# Single edits to a minibinder against an Alcaligenes methyltransferase

Target sequence: MFAYVGLRTACFDTPLGAMRLLVDAQGALLRLDFEEETVHGLTPEQLAGLIPEPALAEPVQTQLDAYFAGKLQQFDLPFSLQGTEFQQQVWQALLTIPYGQTWTYGQMAEHLGRPKAVRAVGQACGLNPISIIVPCHRVQGANGMLTGFSSGLHRKASLLDFERRVHLTGTGDIQASMPAQLDLF

Starting binder sequence: EEEEEEDEDEIEELMDIFWEIQQEFDRLEASGELGNDPRSQKLLKLYREIQDVYFEYLDIAYSEDGKDEEELEELREELKELKEEFRELKRQ

Predicted starting complex, target first:
């Protein structure tokens, strides 16, 4: 567990909403998530302790812009995953799921050699600290169930639909993959 | 084989506990009941502590390097205590 005091931060916009990043002293991403999900990540006191450095956004935003344009399928950004051994095993396994493909939580549990840990795998996926780059959107339950990210289910559906279209056709439009949020409820 | 089944029953119990707390926390967040007040900050801190204890339990329970049954029992008891503290604070 790292302390958030003195870490550098930046915010930037995406088609799916505004995002916030945190980096360590070496500039590696520690966290990347949507701003309205701040309650899951940081308290207001922790946020107040961060040091804004807007220039940090440019390299991340550049690759995300290319990703949403359908022109980038593999990110080249330094990041560091901080968590328990089980969490890290789950998050590292996410990185092996190819662009445009989907695993179930059961398939991931089998991949990890723990076929009965399906719910625990889903719970760890929901705590993914680095959205999109660590592709938790590529794992879903057999019936589409996802815990811990009820406000993010529409984003995951949009990301999956977008990636599949790019994978199958070579082009995609993230706006066409975005159902209205109310339609998901 | 028989030891693995008993261990999995205990793990499943803790999965249920964490899942229930996660759903309760998500409902508070979705309803806008979590703000910047001291009660809400304490609820968030408890939720994170519950997460930490739960995943520490899983690390030990799924370890191939032999289990520390005393530590597993301590973590189980701690999680149950934190669950009750979370629910009591939520009722306030």
């Amino acid at each position: 567990m790292f302390a958030y005091v003195g870490l550098r931060t930046a915010c930037f916009d995406t088609p799916l909403g505004a995002m916030r990043l945190l980096v360590d002293a070496q500039g590696a991403l520690l966290r990347l998530d949507f701003e309205e999900e701040t309650v899951h990540g940081l308290t207001p006191e922790q946020l107040a302790g961060l040091i804004p450095e807007p220039a940090l956004a440019e390299p991340v935003q550049t690759q995300l812009d290319a990703y949403f344009a359908g022109k980038l399928q593999q990110f080249d950004l330094p990041f560091s995953l901080q968590g328990t051994e089980f969490q890290q095993q789950v998050w590292q396994a996410l990185l092996t799921i190819p662009y445009g493909q989907t695993w179930t939580y059961g398939q991931m549990a089998e991949h990890l050699g723990r076929p009965k840990a399906v719910r625990a795998v889903g719970q760890a996926c929901g705590l993914n600290p680095i959205s999109i780059i660590v592709p938790c959107h590529r794992v879903q339950g057999a019936n589409g169930m996802l815990t811990g990210f009820s406000s993010g289910l529409h984003r995951k559906a949009s990301l999956l639909d977008f990636e599949r279209r790019v994978h199958l056709t070579g082009t995609g439009d993230i706006q066409a993959s975005m159902p209205a949020q109310l339609d998901l409820f | 084989e028989e030891e693995e089944e008993e261990d999995e029953d205990e793990i499943e119990e803790l999965m249920d506990i964490f899942w229930e707390i996660q759903q309760e926390f998500d409902r508070l967040e979705a309803s806008g009941e979590l703000g910047n007040d001291p009660r809400s900050q304490k609820l968030l801190k408890l939720y994170r502590e519950i997460q930490d204890v739960y995943f520490e339990y899983l690390d030990i329970a799924y370890s191939e390097d032999g289990k520390d049954e005393e530590e597993l029992e301590e973590l189980r008891e701690e999680l149950k205590e934190l669950k009750e503290e979370f629910r009591e604070l939520k009722r306030q």

The target was methylated-DNA--protein-cysteine methyltransferase from Alcaligenes, possibly a single domain of it, and the binder was a 92-residue minibinder. The site included a helical stretch of the target bearing R119, A120, Q123, A124 and L127, preceded by a loop with R114, K116 and A117. The target's T84 to Q87 adjoined this helix, and its segment from E36 to Q46 formed another flank. The binder approached with two helices, the first lying against the target's R119 and V39, the second reaching from G41 past L127 to F86.

All structures and binding outcomes described here were computed, not measured. Each variant carried one edit and was compared with the incumbent, the best design up to that point. Edits always refer to binder positions.

## Variant 1: M15L

Our model suggested that M15L hindered recognition of the target. In the starting design, M15 on the binder's first helix rested against the target's R119. Leucine is similarly hydrophobic but shorter and branched, and may have adapted less well to this arrangement. The variant could not be placed reliably on the target, so that explanation remained an inference. The starting design stayed the incumbent.

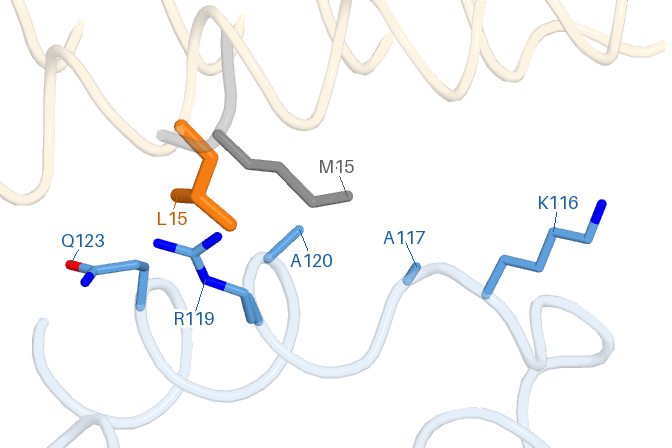
M15L near the target's K116, A117, R119, A120 and Q123, with the old side chain in gray, the new one in orange and target residues in blue. Only one of the repeated predictions is pictured each time, with dashes for its possible hydrogen bonds; a bond that most other predictions lack is treated as absent in the text.

## Variant 2: Y54D

According to the prediction, the Y54D variant bound far worse than the incumbent. Y54, on the second helix, had both lain against the target's Q123 and formed a hydrogen bond with it. Aspartate removed the ring and put a short, charged group in its place, which probably sacrificed packing and was costly to shield from water. No dependable pose emerged, and the edit was dropped.

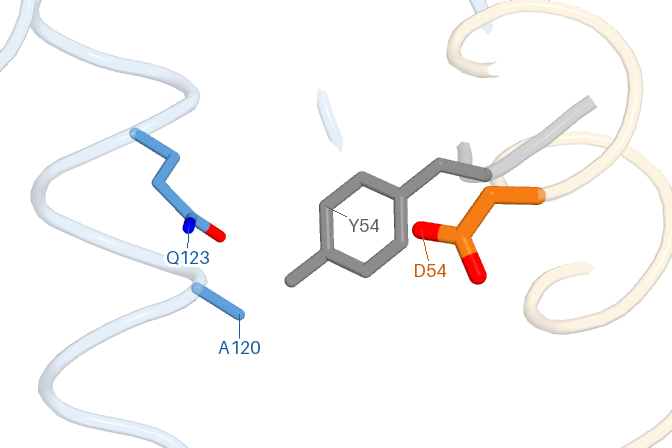
Y54D beside the target's A120 and Q123, with the variant laid onto the earlier design's pose.

## Variant 3: E29K

When the binder was modified by E29K, its predicted affinity fell. E29, on the first helix, had made a hydrogen bond to the target's H40. Lysine reversed the charge and, unlike glutamate, could not accept a hydrogen bond through its side chain, a plausible reason for the decline. The model left the variant's position uncertain, and E29 was retained.

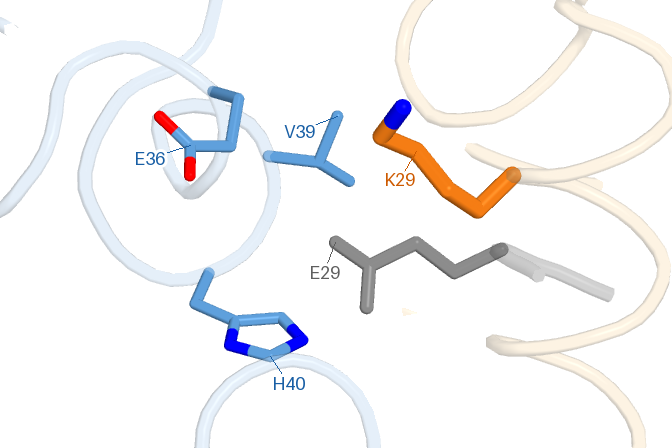
E29K near the target's E36, V39 and H40, with the variant superimposed on the earlier design's pose.

## Variant 4: S63M

Carrying S63M, the binder was predicted to bind about as well as the incumbent. Position 63 lay in a binder loop just beyond the second helix, where neither serine nor the longer methionine made lasting contact with the target. The added hydrophobic surface apparently had nothing to meet, and the edit was not carried forward.

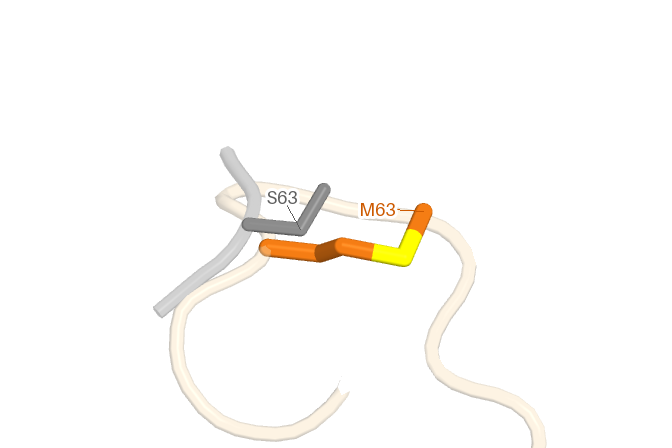
S63M, with no target residue close enough to be drawn.

## Variant 5: W19D

With the incumbent as the baseline, W19D greatly raised predicted affinity. The bulky W19, on the first helix, had only grazed the target's Q123 and T147. Aspartate instead formed a salt bridge with the target's R119 and a hydrogen bond with Q123. The backbone of the binder's M15 also gained a hydrogen bond to R119, while its R48 lost packing against the target's L42.

The likely explanation was that a large ring doing little work had given way to a compact carboxylate suited to the arginine and glutamine opposite it. This variant became the incumbent.

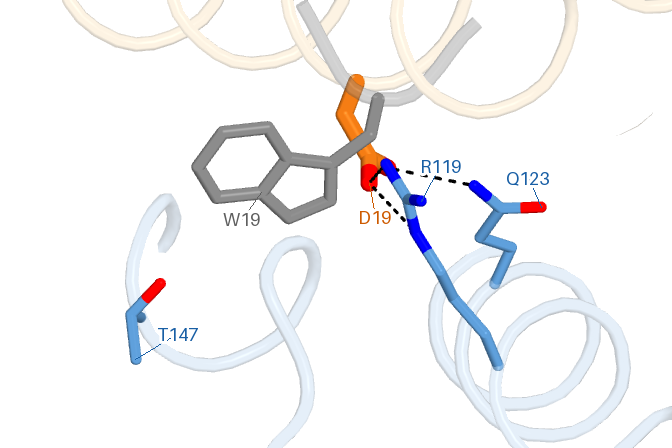
W19D with the target's R119, Q123 and T147.

## Variant 6: F55L

Our model suggested that F55L severely hindered recognition. F55, on the second helix, had been nestled among the target's T84, F86, Q87, Q123, A124 and L127, spanning two segments of the site. Leucine kept the hydrophobic character but lacked the reach and flat face of the ring, and presumably left this space underfilled. The variant had no well-defined placement and was discarded.

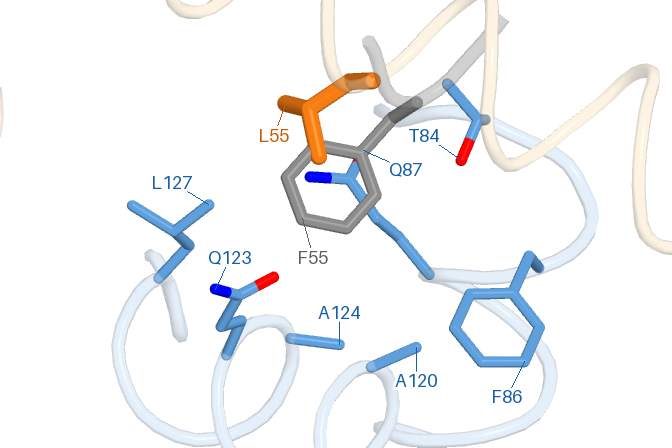
F55L among the target's T84, F86, Q87, A120, Q123, A124 and L127.

## Variant 7: F55Y

The F55Y variant was predicted to bind far worse than the incumbent. Tyrosine preserved the packing against the target's T84, F86, Q87, A124 and L127 and added a hydrogen bond to the backbone of A124, but lost contact with Q123. Elsewhere, the binder's R48 gained a hydrogen bond to the backbone of the target's V39, and its D59 came close to the like-charged E85.

These changes did not fully account for so large a drop. Taken with the leucine result, they suggested a space closely matched to phenylalanine, in which even a hydrogen-bonded hydroxyl was hard to accommodate. F55 stayed.

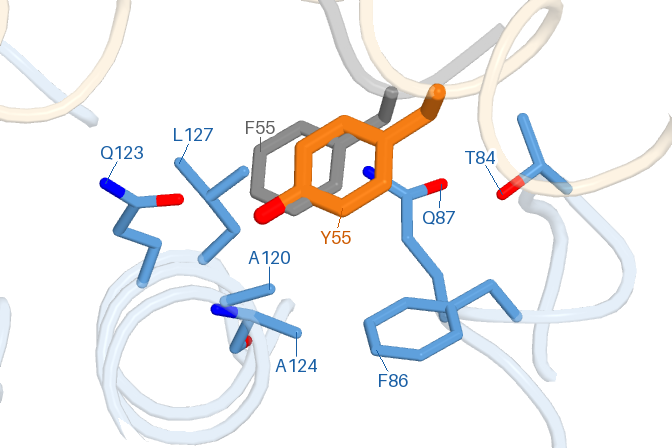
F55Y among the target's T84, F86, Q87, A120, Q123, A124 and L127.

## Variant 8: M15L

Made this time in the binder containing D19, M15L raised predicted affinity. Leucine did what methionine had done in this incumbent, lying against the target's R119 and A120 while its backbone hydrogen-bonded to R119. The pose shifted, however. The binder's E8 gained a salt bridge with the target's R114, and its Q22 and F25 settled against F149. Its D19 and Y54 lost their hydrogen bonds to the target's Q123, and Y54 also stopped packing there.

The benefit therefore seemed to come from how the whole binder was seated. Only W19D distinguished this variant from the earlier M15L, so the predicted value of leucine depended on position 19, one helical turn away. The design with L15 and D19 became the incumbent.

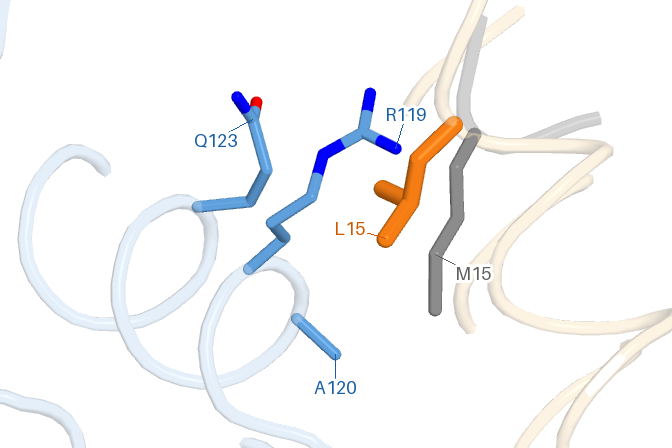
M15L against the target's R119, A120 and Q123.

## Variant 9: R48L

Carrying R48L, the binder was predicted to bind far worse than the incumbent. From the second helix, R48 had hydrogen-bonded to the backbone of the target's T38, V39 and G41. Leucine, with no side-chain donors, merely brushed T43. The binder's Y54 regained its contacts with the target's Q123 but left A120, and the contacts of binder E8 with target R114 and binder Y47 with target F149 disappeared. Arginine appeared to fasten a loop that a hydrophobic residue could not hold, and it was kept.

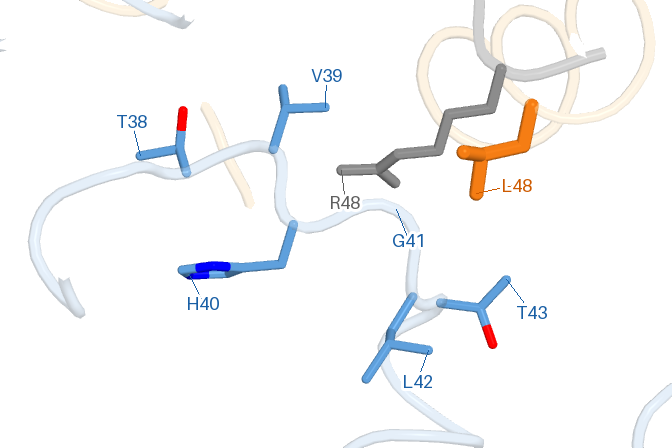
R48L beside the target's loop from T38 to T43.

## Variant 10: R48G

Relative to the same incumbent, R48G sharply lowered predicted affinity. Glycine gave up the hydrogen bonds to the target's loop and made no persistent contact of its own. The binder's L34 and Y62 gained packing on the target's V39 and A117, respectively, but E8 again lost the target's R114 and Y54 lost A120. Glycine may also have weakened the helix, although the similar result with helix-friendly leucine pointed to the missing guanidinium group as the shared cause. The edit was rejected.

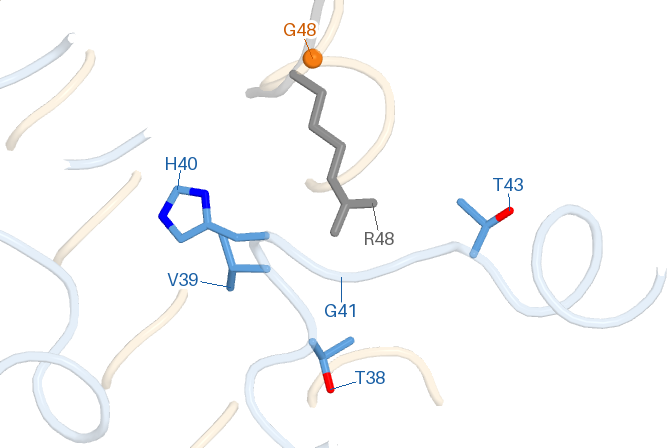
R48G near the target's T38, V39, H40, G41 and T43.

## Variant 11: Q51F

Our model suggested that Q51F strongly impaired recognition. Q51, one turn before F55 on the second helix, had hydrogen-bonded to the target's Q123 while resting on L127. Phenylalanine might have suited that leucine, but it could not replace the polar contact and probably crowded the interface. The model found no trustworthy pose, and the incumbent stood.

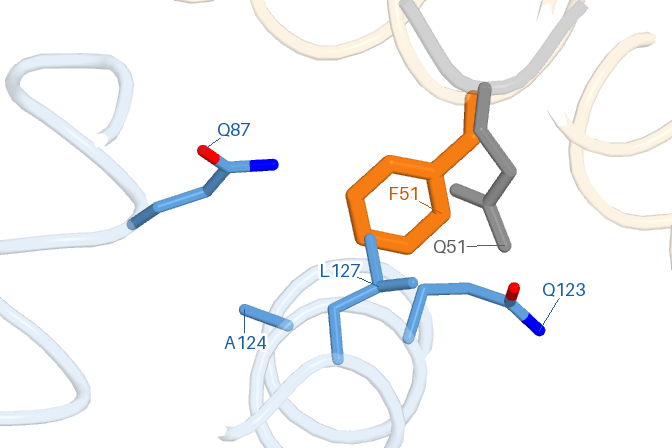
Q51F near the target's Q87, Q123, A124 and L127, with the variant laid onto the earlier design's pose.

## Variant 12: Q51W

According to the prediction, the Q51W variant bound far worse than the incumbent. It too lacked a reliable placement. Tryptophan offered a hydrogen-bond donor, but on a large, rigid ring unlikely to reproduce the fit of glutamine between the target's Q123 and L127. Both aromatic replacements were consistent with a position that needed a slender, polar side chain, and Q51 was retained.

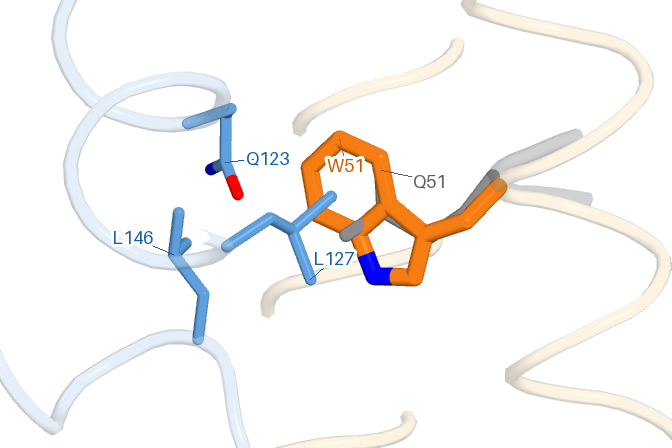
Q51W with the target's Q123, L127 and L146.

## Variant 13: D59K

With D59K introduced, the binder's predicted affinity fell steeply. D59, on the second helix, had touched the target's T84 and E85 and hydrogen-bonded to the backbone of E85 and F86. On charge alone, a lysine near E85 would have seemed attractive. Aspartate, however, can accept hydrogen bonds from the exposed backbone amides at the start of a helix, and lysine cannot. Losing this cap was the probable cause, though the variant gave no settled pose in which to check it. D59 was kept.

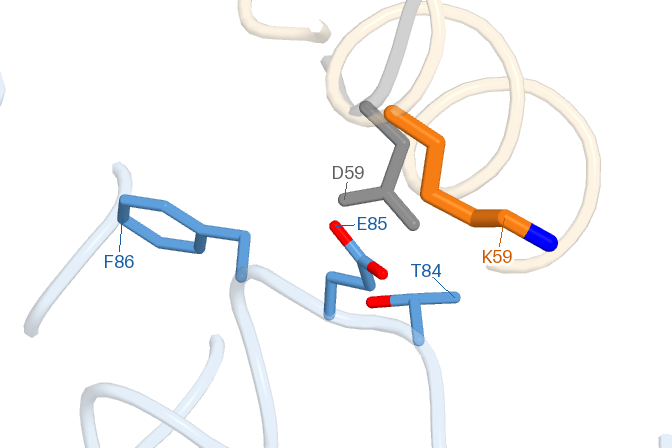
D59K beside the target's T84, E85 and F86, with the variant superimposed on the earlier design's pose.

## Variant 14: E29K

Carrying E29K alongside L15 and D19, the binder was predicted to bind far worse than the incumbent. E29 had by now been hydrogen-bonded to the target's S150. Lysine instead formed a salt bridge with E37 and lay against H40, and the pose moved. The binder's D19, R48 and Y62 gained contacts with the target's Q123, M1 and A117, respectively, while its E8, L15 backbone and Q22 lost those with R114, R119 and F149.

The new salt bridge may have drawn the binder into a poorer arrangement. In both backgrounds lysine had displaced a hydrogen-bonding glutamate, and again it was not adopted.

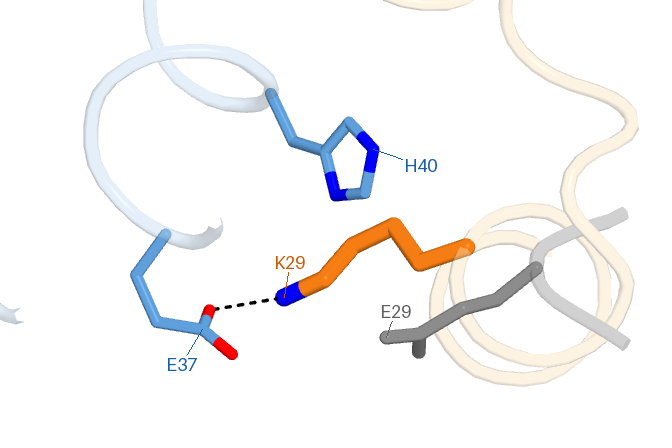
E29K with the target's E37 and H40, the old binder being laid onto the new pose.

## Variant 15: Y54D

Against the incumbent containing L15 and D19, Y54D greatly lowered predicted affinity. Here Y54 had rested on the target's A120, without its original hydrogen bond to Q123. Aspartate once more left the binder without a dependable pose, suggesting that the missing ring or the added charge mattered beyond that bond. The edit was discarded.

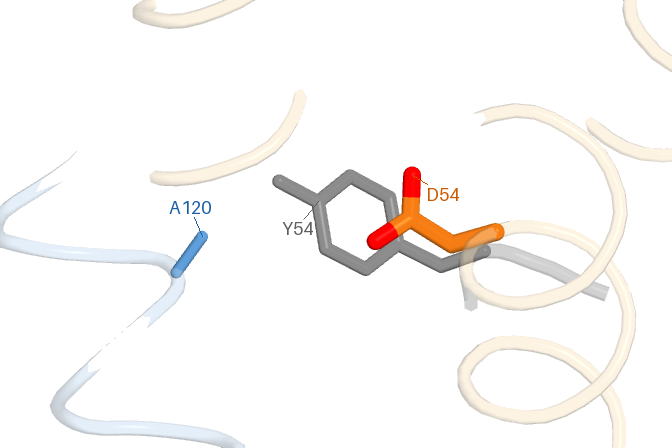
Y54D near the target's A120, with the variant laid onto the earlier design's pose.

## Variant 16: Y54H

Our model suggested that Y54H enhanced recognition of the target. Histidine exchanged the packing on the target's A120 for a hydrogen bond to Q123. The binder's D19 and the backbone of L15 also gained hydrogen bonds to Q123, the latter giving up R119. Its E8 switched salt-bridge partners from the target's R114 to K116, and its Q22 left F149.

Unlike aspartate, histidine retained a ring and could remain neutral. Being smaller than tyrosine, it may have allowed several polar groups to gather around the target's Q123. The edit was carried forward.

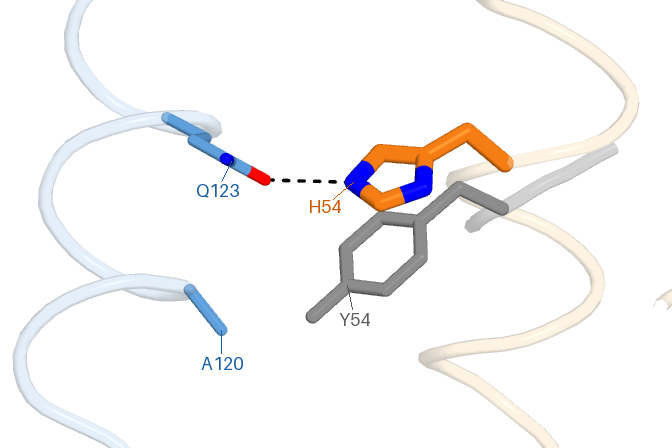
Y54H beside the target's A120 and Q123.

## The resulting design

The best design overall combined M15L, W19D and Y54H. It was predicted to bind far better than the starting design, and its interface was modelled with confidence.

Final binder sequence: EEEEEEDEDEIEELLDIFDEIQQEFDRLEASGELGNDPRSQKLLKLYREIQDVHFEYLDIAYSEDGKDEEELEELREELKELKEEFRELKRQ

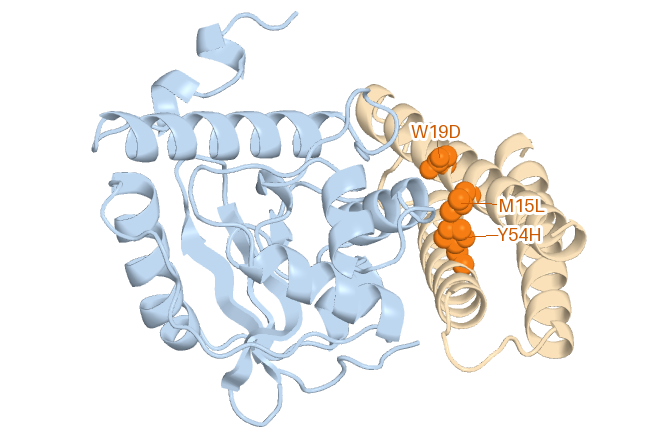
The whole final complex, with the target in pale blue, the binder in pale orange and the side chains that differ from the start as orange spheres.

## What the predictions favored at this site

Along the binder's first helix, the predictions favored acidic side chains facing the target's basic residues. D19 gave the large improvement, joining E12 and D16 around the target's R119, while E4 and E8 paired with K116, although only position 19 among these was varied. Leucine at binder position 15 was preferred to methionine only once D19 was present. At position 29, glutamate was preferred to lysine in both backgrounds.

Along the second helix, the predictions favored arginine at 48 to hold the backbone of the target's loop around V39 and G41, glutamine at 51 against L127, and a small polar ring, histidine, at 54 facing Q123. They also favored phenylalanine at 55 to fill the space by the target's Q87, A124 and L127, and aspartate at 59 to cap the backbone at E85 and F86.

The changes to avoid, by the same predictions, were leucine or glycine at binder position 48, aromatic bulk at 51, aspartate at 54, leucine or tyrosine at 55, and lysine at 29 or 59, even with a target glutamate nearby.